The surface this binder covers is a mostly helical patch, edged by loops, on an ArnR1-like winged helix-turn-helix domain-containing protein from Methanosarcinales. It mixes aromatic, polar and positively charged side chains. Every structure and outcome here is computed, with no affinity measurement behind it.

Target sequence: MRDLIITSNRNYNGDILRKDRSRWEIVQDLLKVTKEEKKVKKTRIMQGAYLDWRNFQRYFVFLLEEGLIENCDSNCYEITKRGEELIRRLDQVDEILNRKV

Starting minibinder, 92 residues: SLYRRNGIRGAKNLYEMAKDAGLAEDIDPQVFDDIADVIYRAAESGYDSKDTYDFFADIIEEGKEEGRSSKEVEKEFKNIIKQIEEAIKENQ

Mutations are always in the binder. Each variant is built on and compared with the incumbent, the best design so far, which is initially the starting sequence.

What happens with Glu62Lys and Ile84Thr together? Glu62, in helix 3, grazes target Gln47, while Ile84, in helix 4, rests against target Trp53.

Prediction: The modelled interface deteriorates sharply, and the binder can no longer be placed reliably. Threonine offers the tryptophan less nonpolar surface, and lysine adds positive charge near target Arg44. Either could be responsible.

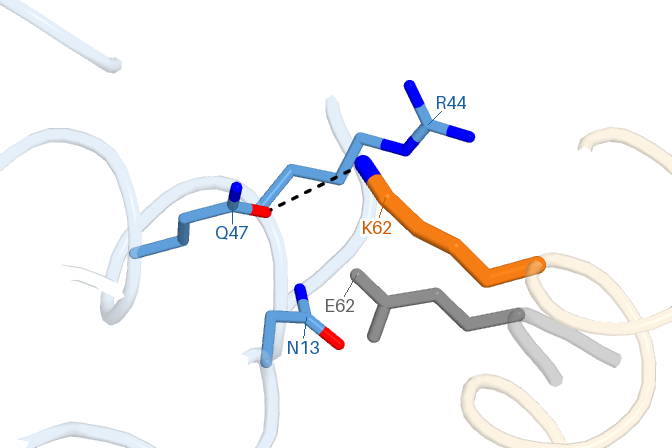
Glu62Lys near target Asn13, Arg44 and Gln47, with the old side chain gray, the new one orange and target residues blue. In every panel, a dashed line is a polar contact in that particular model; the description keeps to bonds found in a majority of the models.

How do Phe55Glu and Ala87Val fare? Phe55, in helix 3, nestles among target Lys42, Thr43, Met46, Trp53 and Phe56. Ala87, in helix 4, sits against target Trp53 and Arg54.

Prediction: The pair is computed to be highly unfavorable, leaving no trustworthy binding geometry. Burying a carboxylate in a largely nonpolar pocket is probably costly, though the branched valine may also crowd its neighbors.

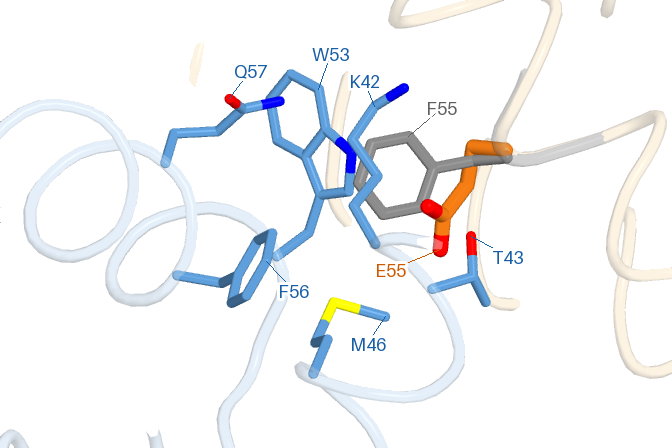
Phe55Glu, laid onto the incumbent's pose, among target Lys42, Thr43, Met46, Trp53 and Phe56.

What about Phe55Ile, combined with Asp51Lys? Besides the pocket-filling Phe55, this replaces a helix 3 aspartate that forms a salt bridge with target Lys42 and a hydrogen bond with target Gln57.

Prediction: The modelled interaction gets much weaker, and its arrangement becomes uncertain. The new lysine would face a like charge, and isoleucine lacks the broad, flat ring of phenylalanine. Their effects cannot be separated.

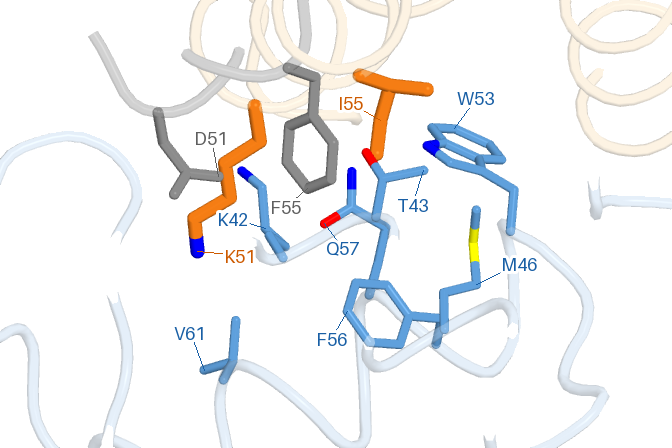
Phe55Ile and Asp51Lys beside target Lys42, Met46, Trp53, Phe56 and Gln57.

What follows from Gln83Tyr with Ala87Gln? Gln83, in helix 4, lies against target Trp53 and hydrogen-bonds to its backbone. Ala87 touches the same tryptophan and target Arg54.

Prediction: This variant is predicted to destabilize the complex severely, and no dependable placement emerges. Both side chains grow, so crowding where helix 4 meets the target is a plausible cause.

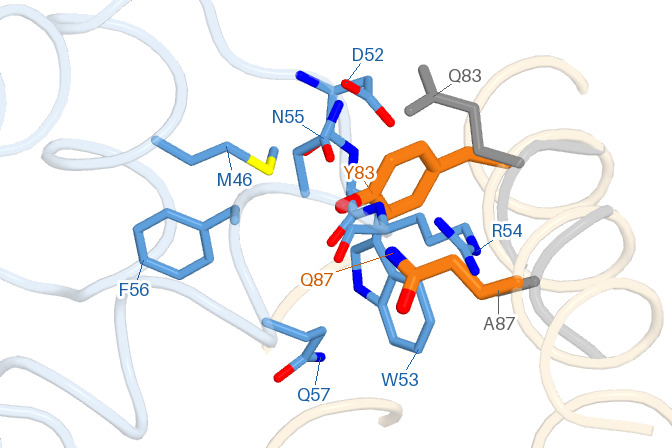
Gln83Tyr and Ala87Gln, laid onto the incumbent's pose, around target Asp52, Trp53 and Arg54.

What does Tyr47Leu do alone? Binder Tyr47 sits in a loop and leans on target Trp53 and Gln57.

Prediction: The predicted effect is strongly negative, with the binder's position left unresolved. As the only mutation, it shows that this site matters. Leucine is nonpolar but presumably cannot reproduce tyrosine's reach and aromatic face.

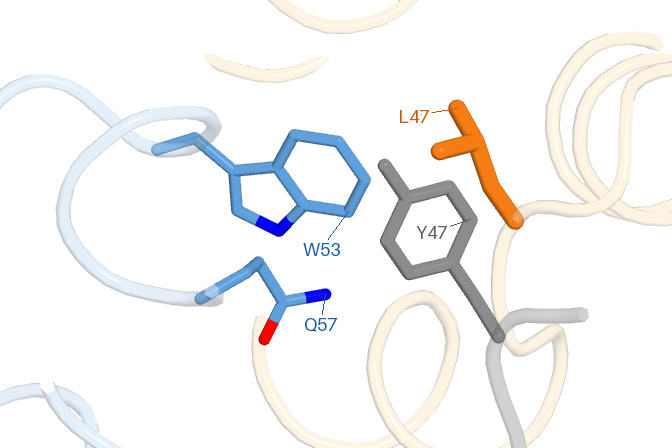
Tyr47Leu next to target Trp53 and Gln57.

Where do Glu62Tyr and Ile84Lys lead? The glutamate only brushes target Gln47, and the isoleucine contacts target Trp53.

Prediction: The modelled interface deteriorates, and no clear docking arrangement is found. Lysine may be a poor substitute for a compact nonpolar contact, but the bulky tyrosine could contribute too.

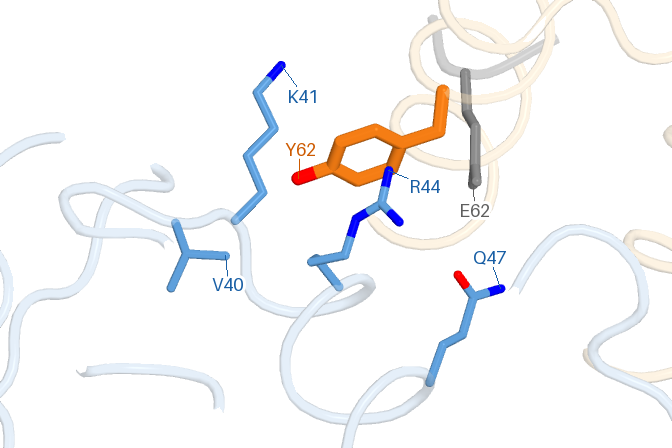
Glu62Tyr near target Lys41, Arg44 and Gln47.

How does Asp51Glu perform alongside Ile84Gln? Asp51 links target Lys42 and Gln57, while Ile84 covers part of target Trp53.

Prediction: A large loss of stability is predicted, with no reliable pose to inspect. Glutamate keeps the charge but may be too long for the same bonds, and glutamine brings a polar group to a nonpolar contact.

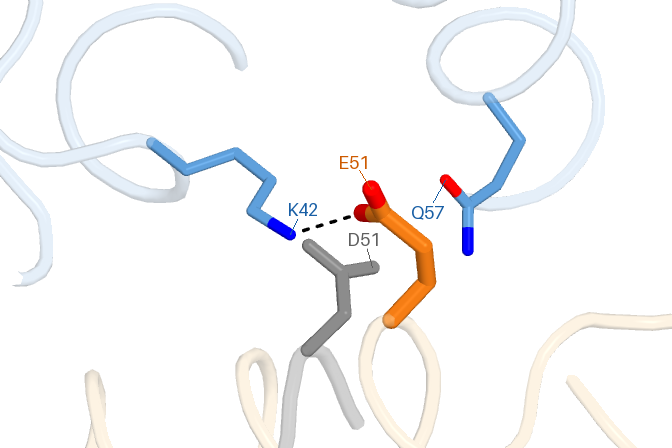
Asp51Glu with target Lys42 and Gln57.

What is the effect of Ile80Leu? This helix 4 isoleucine makes only glancing contact with target Met46.

Prediction: The modelled interface improves. Leu80 settles against target Trp53, binder Phe55 gains contact with target Gln57, and binder Asp51 adds a backbone hydrogen bond with target Lys42. Moving the branch one carbon outward probably helps the side chain reach the tryptophan, and leucine also suits helices well. Ile80Leu is carried forward.

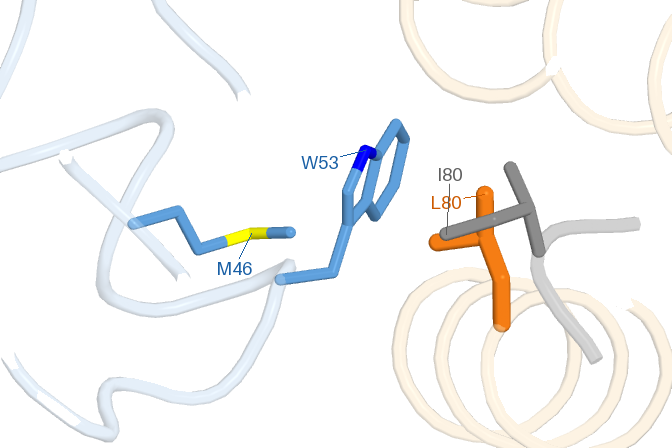
Ile80Leu beside target Met46 and Trp53.

What comes of Asp51Asn with Ser70Ala? Asp51 holds target Lys42 through a salt bridge and a backbone hydrogen bond, and also bonds to target Gln57. Ser70, in helix 4, has no steady target contact.

Prediction: The modelled interaction gets stronger, and both mutations join the incumbent. Asn51 hydrogen-bonds to target Lys42 and Gln57, while Ala70 stays clear of the target. The binder shifts, pressing its Asp54 against target Lys42 and Asn75, although some contacts go, including that of Phe55 with target Gln57. A short polar side chain may matter more than charge at position 51, but the alanine could also help by steadying its helix.

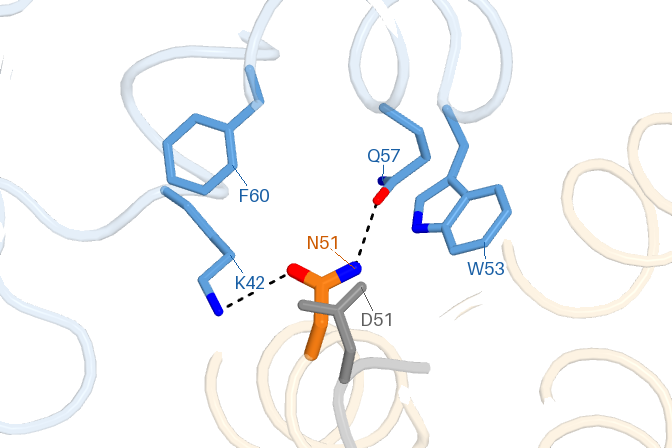
Asp51Asn among target Lys42, Trp53, Gln57 and Phe60.

What do Glu66Asn and Glu76Ala bring? Glu66, in helix 3, skims target Thr7 and Arg44. Glu76, in helix 4, has no lasting partner on the target.

Prediction: The computed effect is about neutral, so the incumbent stays. In a shifted pose, Asn66 grazes target Met1, Ala76 grazes target Ile5 and Ile6, and binder Glu62 meets target Leu4. These peripheral contacts seem to count for little.

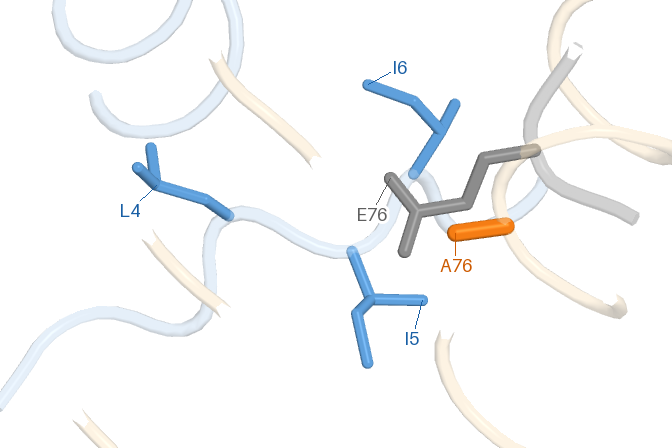
Glu76Ala near target Leu4, Ile5 and Ile6.

How does the complex respond to Asp54Gln and Glu76Pro? Asp54, in helix 3, touches target Lys42 and Asn75 and forms a salt bridge with the lysine. Glu76 makes no steady target contact.

Prediction: The combination is computed to be unfavorable. Gln54 keeps both neighbors but trades the salt bridge for a hydrogen bond, and Pro76 finds no partner. Binder Gln83 gains contact with target Asp52. The lost charge pairing, a proline straining helix 4, or both could explain the decline.

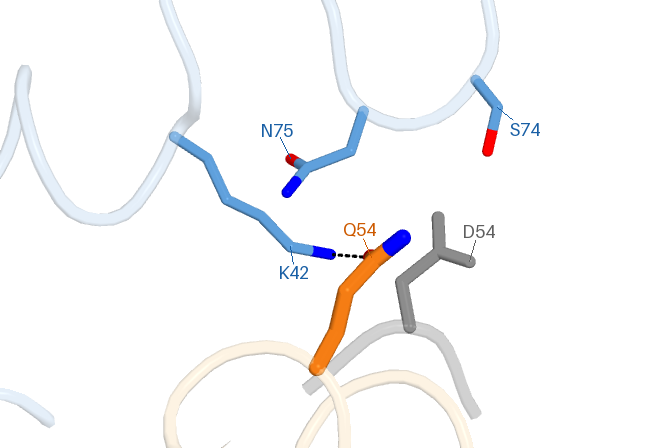
Asp54Gln with target Lys42, Ser74 and Asn75.

What results from Glu61Phe and Ile84Met? Glu61, in helix 3, forms a salt bridge with target Lys41, and Ile84 lies against target Trp53.

Prediction: The modelled interaction gets weaker. Phe61 still touches the lysine, and Met84 still touches the tryptophan. The missing salt bridge is the visible difference, though flexible methionine may also fit less snugly.

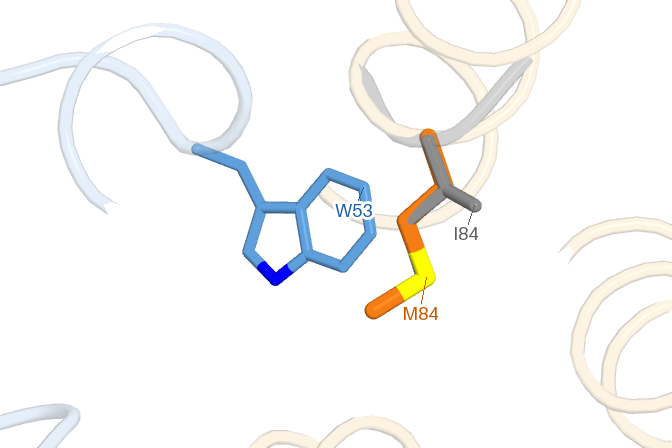
Ile84Met beside target Trp53, with the old binder laid onto the new pose.

What about Tyr47Ser paired with Glu66Arg? The tyrosine contacts target Trp53 and Gln57, and the glutamate lightly touches target Thr7 and Arg44.

Prediction: The modelled interface deteriorates greatly. Ser47 hardly reaches the tryptophan, and Arg66 lies near the like charge of target Arg44. As the pose shifts, binder Asn51 loses its bond to target Gln57, and new contacts elsewhere do not compensate. Losing the ring probably hurts, as it seems to with leucine, and repulsion may add to the cost.

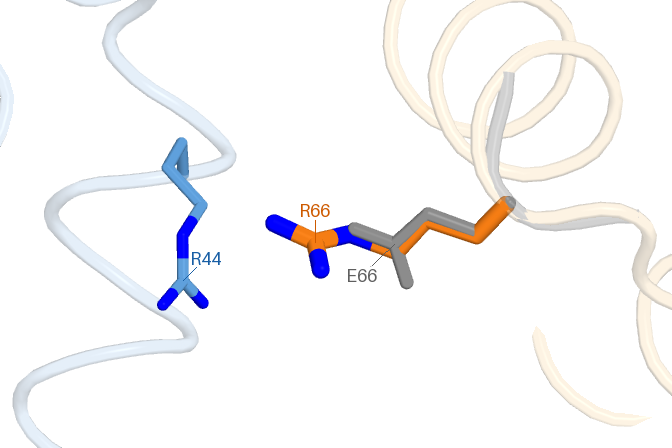
Glu66Arg near target Arg44, with the old binder laid onto the new pose.

How does Tyr47His fare alone? It puts a different ring where tyrosine meets target Trp53 and Gln57.

Prediction: The predicted effect is negative. His47 retains both contacts, but binder Gln83 no longer lies against target Trp53. Histidine appears to be a partial substitute, better than leucine but too small or polar to match tyrosine.

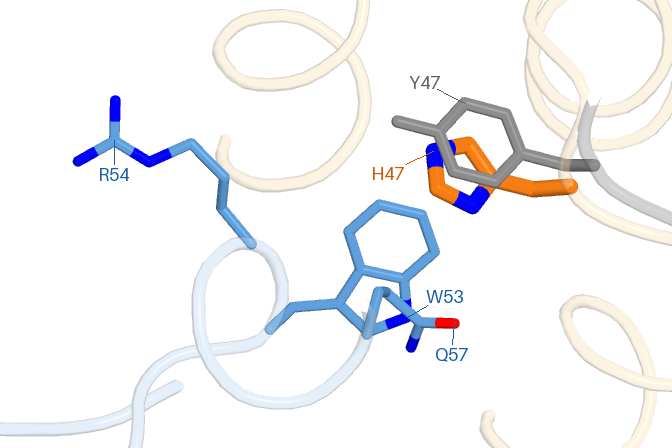
Tyr47His beside target Trp53, Arg54 and Gln57.

What happens with Gly7Ala and Gln83Ser? Gly7, in helix 1, has no steady target contact. Gln83 touches target Trp53 and bonds to its backbone.

Prediction: The pair is predicted to stabilize the complex, and both mutations are kept. Ser83 only brushes target Tyr12 and Trp53, Ala7 stays off the interface, and binder Asn91 gains a hydrogen bond to target Arg54. A smaller residue at 83 may let helix 4 settle, while alanine may firm up helix 1. Neither can be credited alone.

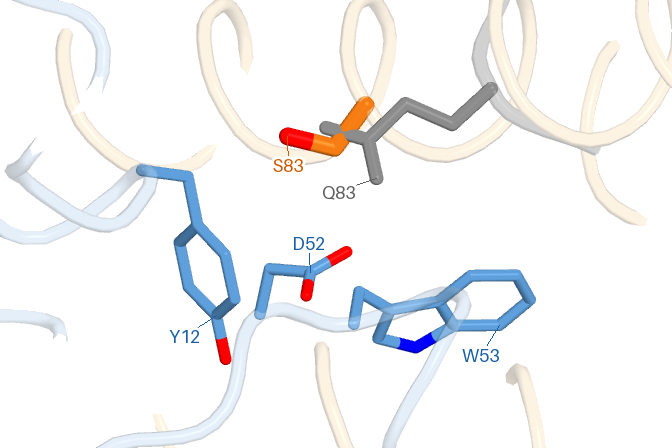
Gln83Ser near target Tyr12, Asp52 and Trp53.

What does Ser49Ala do? This helix 3 serine has no regular contact with the target.

Prediction: The modelled interface is essentially as good as before, and the incumbent stays. Ala49 also lacks a partner, which probably explains the indifference. A new contact between binder Glu72 and target Leu4 brings no evident benefit.

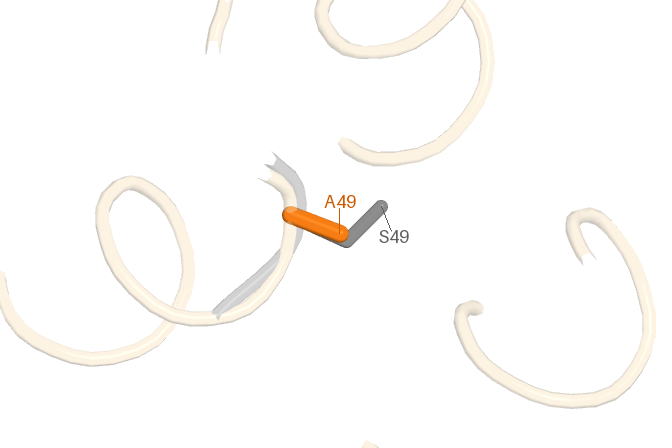
Ser49Ala, with no target residue close enough to be drawn.

The best design overall carries Gly7Ala, Asp51Asn, Ser70Ala, Ile80Leu and Gln83Ser. Its interface is modelled with confidence and is predicted to be far better than the starting one.

Final sequence: SLYRRNAIRGAKNLYEMAKDAGLAEDIDPQVFDDIADVIYRAAESGYDSKNTYDFFADIIEEGKEEGRSAKEVEKEFKNLIKSIEEAIKENQ

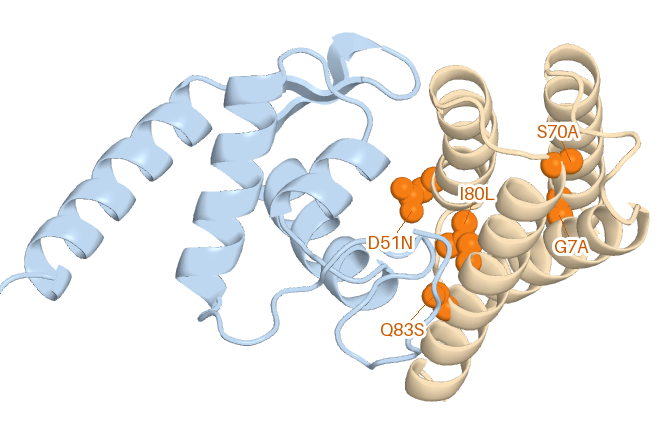
The whole final complex, with the target pale blue, the binder pale orange and side chains that differ from the start as orange spheres.

For this target, the predictions favor surrounding its Trp53 with aromatic and nonpolar binder side chains: tyrosine at 47, phenylalanine at 55, leucine at 80, isoleucine at 84 and a small alanine at 87. The evidence is cleanest at 47 and 80, where mutations are tested singly.

Around that core, they favor a short polar residue at binder position 51 to reach target Gln57, and a small one at 83. Binder Asp54, Glu61 and Glu90 supply negative charges for target Lys42, Lys41 and Arg54, respectively. Binder Asp58 hydrogen-bonds to target Thr43 and Asn75, and binder Asn91 to target Arg54.

The predictions argue against replacing the binder's rings at 47 and 55, enlarging 83 and 87, putting polar residues at 84 or proline in helix 4, giving up the salt bridges at 54 and 61, and aiming positive charge at target Lys42 or Arg44. Most of these cautions come from paired mutations, so each remains an inference.